The target is the bacterial small ribosomal subunit protein uS8: MSMTDPLGDMLTRIRNGQRARKSSVAAPASRFRKSVLDVLVREGYIRGYEEVEVRKGVSELKIELKYHEGEPVISQIARVSTPGRRVYSGAKALPRVYNGLGISILSTPRGVMSDFEARQANVGGEVLCKVF

The starting binder is an antibody Fv: VH: EVQLVESGGGLVQPGRSLRLSCAASGFTSEFDTYNWVRQAPGKGLEWVSGILPIFGFISYADSVQGRFTISRDNGKNSLYLQMNSLRAEDTALYFCAKEDDNIDDDEDRYVWGQGTMVTVSS VL: QSELTQPRSVSGSPGQSVTISCTGSSSNIGRRVAVHWYQQHPGKAPKLLISGDDDRPSGVPDRFSGSKSGNTASLTISGLQAEDEADYYCQSVNDKRKGIVFGTGTDVTVL

In silico complex, binder last:
Amino acid sequence: MSMTDPLGDMLTRIRNGQRARKSSVAAPASRFRKSVLDVLVREGYIRGYEEVEVRKGVSELKIELKYHEGEPVISQIARVSTPGRRVYSGAKALPRVYNGLGISILSTPRGVMSDFEARQANVGGEVLCKVF
Amino acid sequence: EVQLVESGGGLVQPGRSLRLSCAASGFTSEFDTYNWVRQAPGKGLEWVSGILPIFGFISYADSVQGRFTISRDNGKNSLYLQMNSLRAEDTALYFCAKEDDNIDDDEDRYVWGQGTMVTVSS
Amino acid sequence: QSELTQPRSVSGSPGQSVTISCTGSSSNIGRRVAVHWYQQHPGKAPKLLISGDDDRPSGVPDRFSGSKSGNTASLTISGLQAEDEADYYCQSVNDKRKGIVFGTGTDVTVL
């Protein structure tokens, strides 16, 4: 497990937690990771999250996983752009996952958002991850 | 430009096996999506199987589940369809299709091969 | 099973507008799920005509337009021309997230 990609680490914890049918997982807190979780909440992939101080000056995100009829709502989640290999998309080539059944999450000049939101805002950006 | 070329079709007897290949020329990515789509003579398009390599996700149409296997060779830019226990209703032109994940607005976003014909007949 | 239902055939005279419907369920023709349209001439591979409900790839004439409302996607050909005589398929995802699905297909005839 590498700490050179903190977002990738959080996504791996979410993926593993869903596979293990856990109610929640923990990840180190940051504004950027919270921005990604905000998209997952808005898109209905997780129930929510809360920032919990676990010791003085150190916070974690408690991420509440979501299930539908006993099955994980997040079936697949994959990191796309990494520190070693950045991936970008223009506003006119925003990727879709399974015709929009899943999402891409992008970092854009207007904030972190889904491909659906980025398309409506006519912005492109760095493709952070894909969720299905 | 990306081109897809299918091969491996032919005439086979029911119950036999056949392996289709789809060679991609040009740039491909682990983020692309690949599908096999078939069309029986005079009929519509029917999705057969797909692979989303970034997720390691594979899916099959109910009509071929358990009989067909999709696979990909990353090193050779090739997609395969292993077809076992073939039946007369599997007779069709088989297309390989690729959806480019991250290409700006151009004609290569969705690429189809010309198809390879599979005929299952006694 | 997931199905996308299209009319079997549609016809029009040159210069008229025709509309092809593609009706599915909320899970495969919803607000978030994109519908693609393909044109197929006899003996040819399908060609992408409309992506993402309403986006025309470069090289596709602007007389082709796509739209979606409720559980129905629509392809409209305004100013019908003889070369538009072909089969047309919508495409989305199947129910239960098992893969993609094509519509039943529509034969467009130019009178």

Numbering runs sequentially along each chain. Binder residues are marked VH or VL, and unmarked residues belong to the target. The site includes the strand residues Gln76 to Arg79 and Lys130 to Phe132, a loop bearing Tyr98, Asn99 and Leu101, and the helical residues Glu43 and Phe116. All structures and binding outcomes here come from computation, not experiment.

The first candidate, VL Ala34→Val in CDR-L1, is predicted to bind far better than the start. Both residues rest against Arg96 and Asn99 and hydrogen-bond to Asn99 through their backbone, so valine probably fills the same space more snugly. VH Phe57 also gains contact with Gln76. This becomes the parent sequence, on which candidates build until one improves on it.

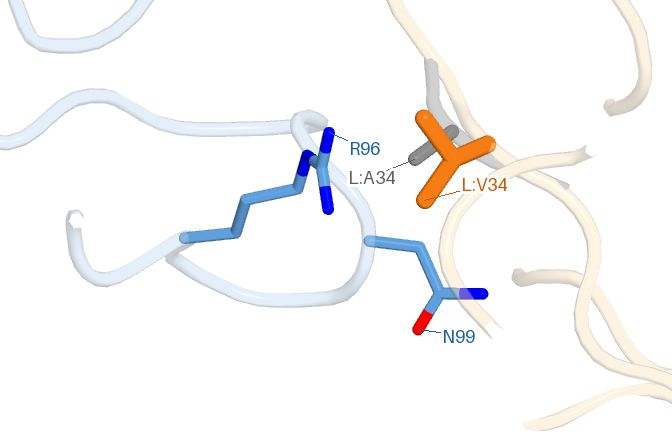
VL Ala34→Val beside Arg96 and Asn99, with the old side chain gray, the new one orange and target residues blue. Each close-up shows one of several predicted models, with close polar atoms joined by dashes; some don't hold up in repeat predictions, and the text doesn't count them.

Enlarging the same residue, VL Val34→Leu, makes predicted binding worse. Leucine keeps valine's contacts and reaches Gly100, while VL His36 gains a hydrogen bond to Asn99. Added contacts need not mean a better fit: this position seems to suit a compact, branched side chain. Valine stays.

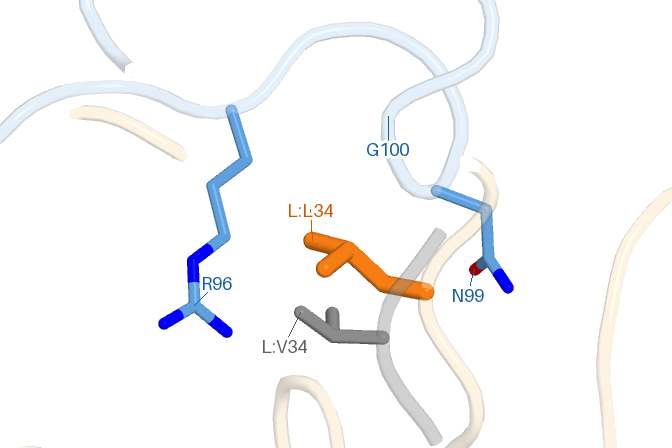
VL Val34→Leu with Arg96, Asn99 and Gly100.

VH Asp108→Glu leaves predicted binding about the same. Neither acid at this CDR-H3 position makes lasting contact with the target, which probably explains the indifference. The parent sequence is kept.

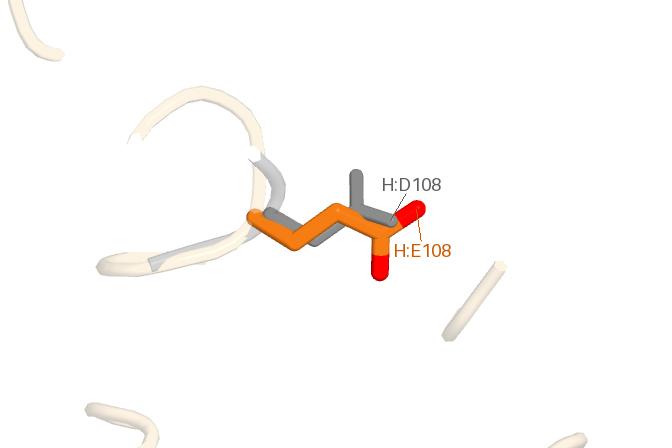
VH Asp108→Glu, with no target residue near enough to draw.

A candidate combining VH Phe57→Tyr, VH Ile103→Gly and VL Val33→Ile is predicted to bind better. Tyrosine preserves the aromatic packing against Gln76 and Phe132, and VH 103 only grazes Ala93 in either form. The larger VL Ile33 settles against Leu101, which valine merely brushed. That hydrophobic contact may help, though the effects cannot be separated. All three substitutions enter the parent sequence.

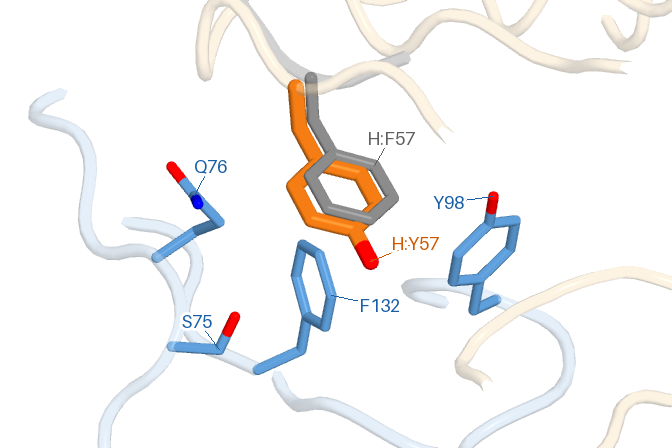
VH Phe57→Tyr with Ser75, Gln76, Tyr98 and Phe132.

With VH Gly103→Val, predicted binding is essentially unchanged. Glycine's faint contact with Ala93 disappears and valine finds no steady partner, suggesting that this position contributes little. Glycine is retained.

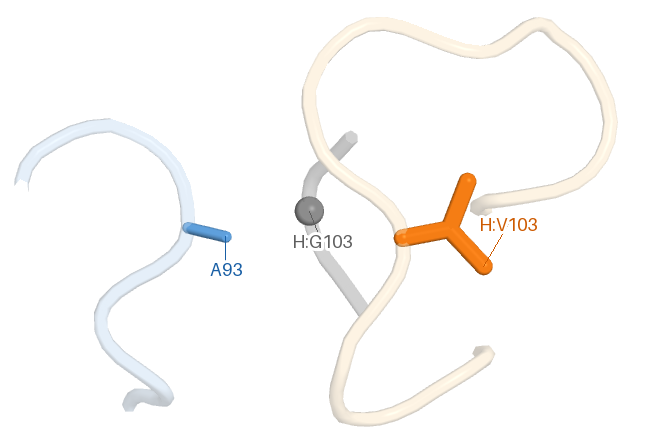
VH Gly103→Val with Ala93.

Together, VH Phe31→Asp, VH Asp101→Glu and VL Ile100→Leu give a candidate predicted to bind worse. Aspartate gives up the ring's packing against Val80 and Val87. Glutamate, despite keeping the charge, loses the salt bridge to Lys130, and the bridge from VH Glu30 to Arg85 also goes. VL Leu100 still meets Tyr98. New polar contacts from VL Arg31 and VL Arg32 apparently do not compensate, and the set is dropped.

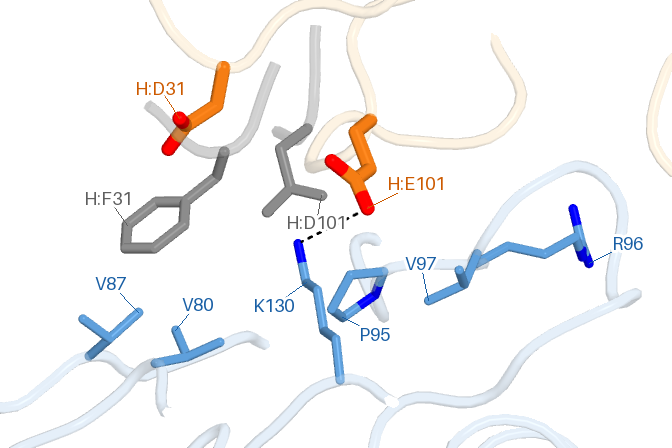
VH Asp101→Glu and VH Phe31→Asp with Val80, Val87, Pro95, Arg96, Val97 and Lys130.

The candidate carrying VH Glu30→Arg, VH Phe55→Leu and VL Ile33→Leu is predicted to bind far worse. Arginine hydrogen-bonds to the Val80 backbone but replaces a salt bridge to Arg85 with a pairing of like charges. VH Leu55 keeps Gln76, Lys130 and Phe132 but loses Ile77, Ala78 and Val97, while VL Leu33 holds Leu101 and adds Gly100. Repulsion and reduced packing are both plausible causes. The parent sequence stands.

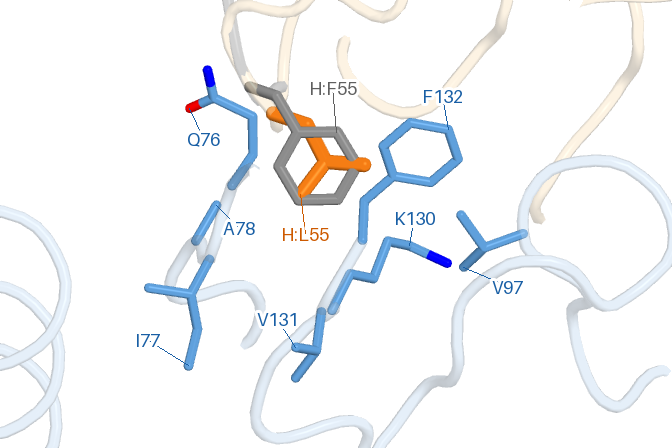
VH Phe55→Leu with Gln76, Ile77, Ala78, Val97, Lys130 and Phe132.

Pairing VH Thr33→Gln with VH Leu52→Ile worsens predicted binding. Glutamine lies against Tyr98 and hydrogen-bonds to its backbone, where threonine hardly reached, and isoleucine keeps leucine's contact with that tyrosine. VH Phe31 loses Val87, but the contacts offer no clear explanation. Neither substitution is kept.

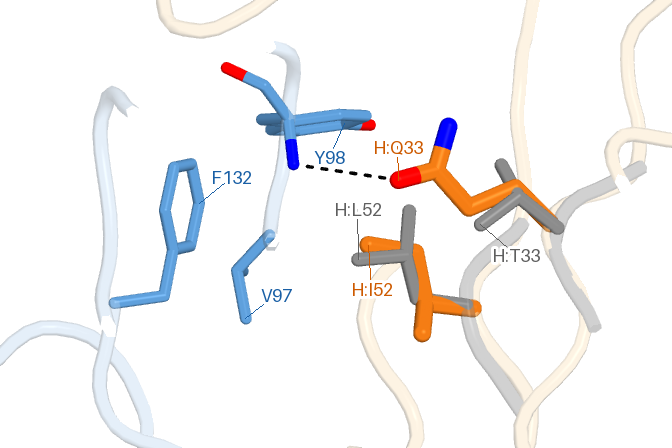
VH Leu52→Ile and VH Thr33→Gln with Val97, Tyr98 and Phe132.

The VL Ile100→Trp candidate is predicted to bind worse. Both side chains touch Tyr98, which gains a hydrogen bond from VH Asn35 but loses one from the VL Lys98 backbone. The bulky indole may disturb how CDR-L3 sits around the tyrosine. Isoleucine remains.

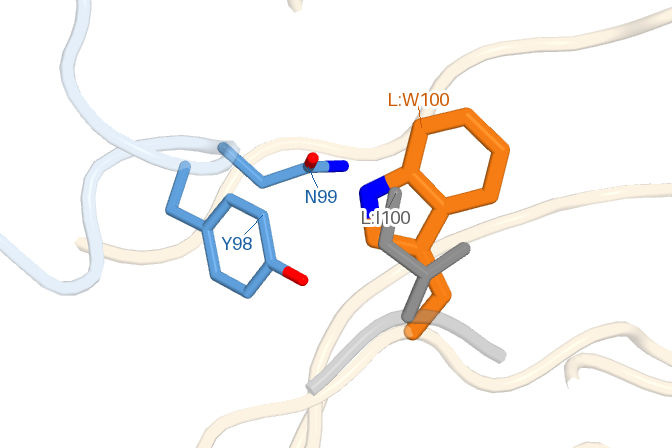
VL Ile100→Trp with Tyr98 and Asn99.

Predicted binding is worse with VL Gln91→Ser. Glutamine hydrogen-bonds to Asn99, whereas serine makes no stable target contact, and VL Val34 also loses a backbone hydrogen bond to Asn99. Serine is probably too short to support this polar network, so glutamine stays.

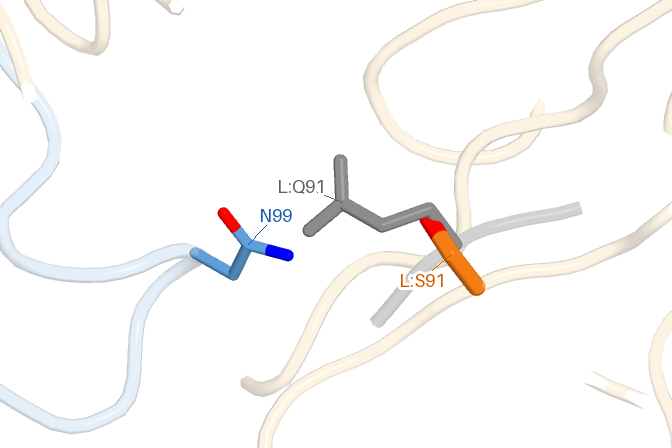
VL Gln91→Ser with Asn99.

A candidate with VH Phe55→Arg, VL Val93→Trp and VL Gly99→Trp is predicted to bind far worse. No reliable bound arrangement emerges, so its contacts cannot be read. In the parent sequence, VH Phe55 covers the strands, VL Val93 sits against Tyr98, Asn99 and Leu101, and VL Gly99 skims Tyr98. Charge at the first position or bulk at the others could spoil the fit. None is adopted.

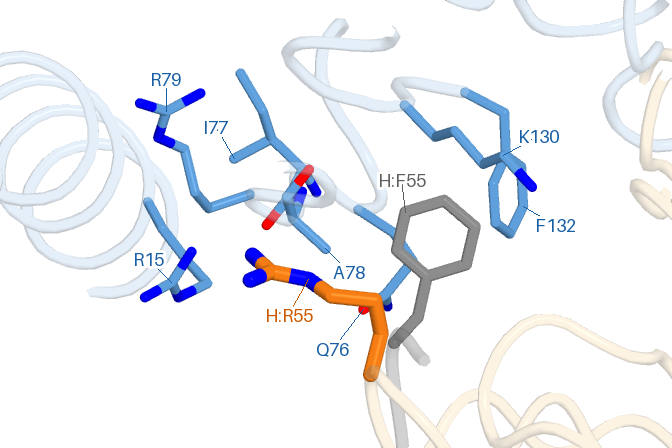
VH Phe55→Arg, laid onto the parent sequence's pose, with Arg15, Gln76, Ile77, Ala78, Arg79, Lys130 and Phe132.

Combining VH Gly103→Met, VL Arg32→Thr and VL Val93→Thr makes predicted binding far worse. Methionine only brushes Val87. VL Thr32 keeps Phe116 but trades the Glu43 salt bridge for a hydrogen bond to the Gly100 backbone. VL Thr93 retains valine's packing and bonds to the Tyr98 backbone, while VL Val34 loses a bond to Asn99. The new hydrogen bonds seem a poor exchange, and the parent sequence is unchanged.

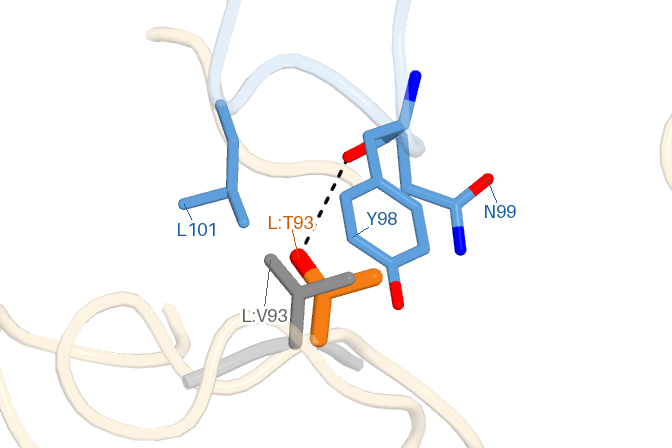
VL Val93→Thr with Tyr98, Asn99 and Leu101.

With VH Phe31→Leu and VH Ile54→Leu, the Fv is predicted to bind better. VH Leu31 keeps Val80 but releases Val87. VH Leu54 fits against Ala78, Val80 and Lys130, where isoleucine only skimmed Ala78 and Arg79. This added packing may outweigh the losses, which include the VH Glu30 bridge to Arg85 and the VH Phe55 contact with Val97, although neither substitution is tested alone. Both join the parent sequence.

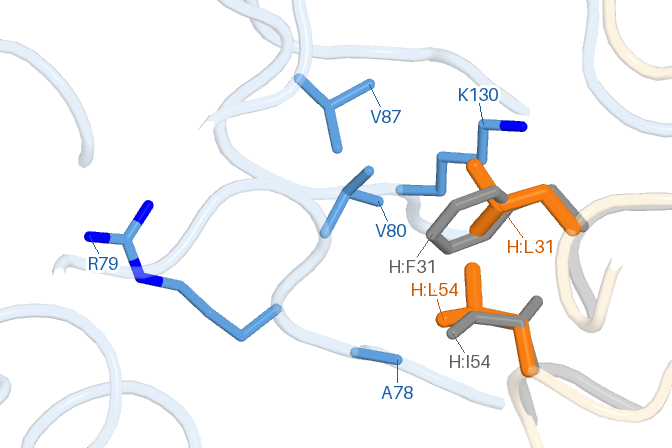
VH Phe31→Leu and VH Ile54→Leu with Ala78, Arg79, Val80, Val87 and Lys130.

VL Arg32→Ile, VL Asp95→Trp and VL Lys98→Val yield a candidate predicted to bind worse. Isoleucine loses both the Glu43 salt bridge and the Phe116 contact. Tryptophan meets Leu101 just as aspartate did, and valine keeps lysine's packing but not its backbone hydrogen bond to Tyr98. Greater hydrophobicity apparently cannot replace these specific interactions, and the set is discarded.

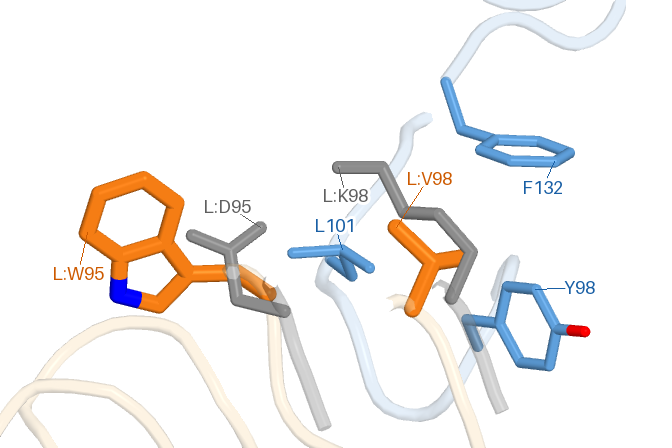
VL Lys98→Val and VL Asp95→Trp with Tyr98, Leu101 and Phe132.

The candidate bearing VH Phe55→Ser, VH Asp104→Ser and VL Arg31→Glu is predicted to bind far worse. Of the phenyl ring's partners, VH Ser55 keeps only Gln76, and neighbouring VH Leu54 loses Val80 and Lys130. The other two positions remain in marginal contact with Ala93 and Phe116, respectively. Loss of the ring is a likely contributor, though it is not isolated. The parent sequence is retained.

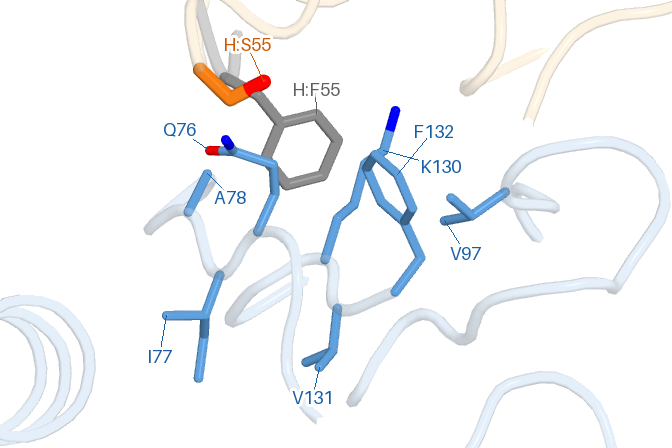
VH Phe55→Ser with Gln76, Ile77, Ala78, Val97, Lys130 and Phe132.

Introducing VL Arg31→Leu, VL Val34→Thr and VL Val93→Trp leaves predicted binding far worse. Leucine gains packing against Phe116, but threonine exchanges valine's packing and backbone bonds for a side-chain hydrogen bond to Asn99, and tryptophan touches Gly100 instead of Asn99. The Fv shifts on the target, and VH Asp101 loses its bridge to Lys130. Crowding at the target loop may cause this displacement. These substitutions are not kept.

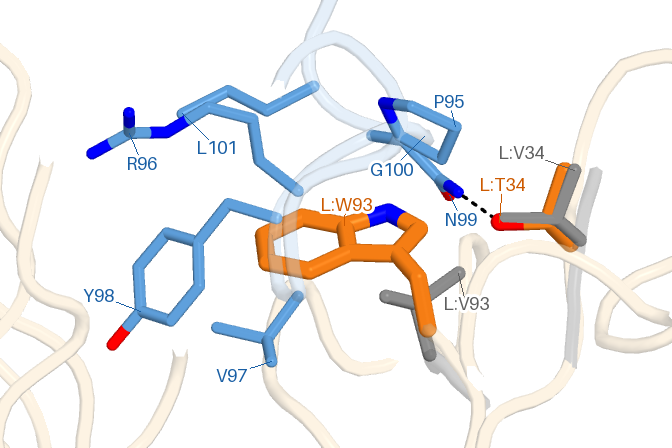
VL Val93→Trp and VL Val34→Thr with Pro95 through Leu101, the old binder laid onto the new pose.

The best design, predicted to bind far better than the start, carries VH Phe31→Leu, VH Ile54→Leu, VH Phe57→Tyr, VH Ile103→Gly, VL Val33→Ile and VL Ala34→Val: VH: EVQLVESGGGLVQPGRSLRLSCAASGFTSELDTYNWVRQAPGKGLEWVSGILPLFGYISYADSVQGRFTISRDNGKNSLYLQMNSLRAEDTALYFCAKEDDNGDDDEDRYVWGQGTMVTVSS VL: QSELTQPRSVSGSPGQSVTISCTGSSSNIGRRIVVHWYQQHPGKAPKLLISGDDDRPSGVPDRFSGSKSGNTASLTISGLQAEDEADYYCQSVNDKRKGIVFGTGTDVTVL

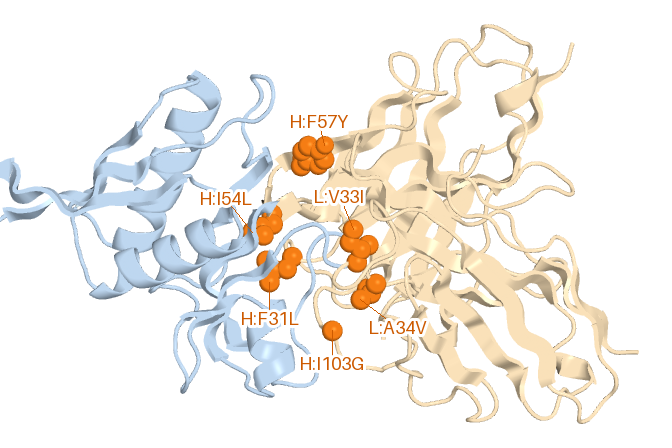
The final complex, with the target pale blue, the binder pale orange and side chains that differ from the start as orange spheres.

Against the uS8 strands, the predictions favor hydrophobic coverage from CDR-H2: phenylalanine at VH 55, flanked by leucine at VH 54 and an aromatic ring at VH 57, with a nonpolar VH 31 nearby on Val80. Against the loop from Arg96 to Leu101, they favor modest aliphatic side chains, most clearly valine at VL 34, along with VL Ile33, VL Val93, VL Ile100 and VH Leu52. They also favor keeping VL Gln91 and the backbone hydrogen bonds from VL Val34 to Asn99 and from VL Lys98 to Tyr98. The preferred designs retain salt bridges from VL Arg32 to Glu43 and from VH Asp101 to Lys130, whereas VH 103 and VH 108 appear tolerant.

Many of these preferences are inferred from grouped substitutions. With that caution, the predictions argue against shrinking or charging VH 55, crowding the Tyr98 loop with tryptophan, and giving up either salt bridge for new contacts elsewhere.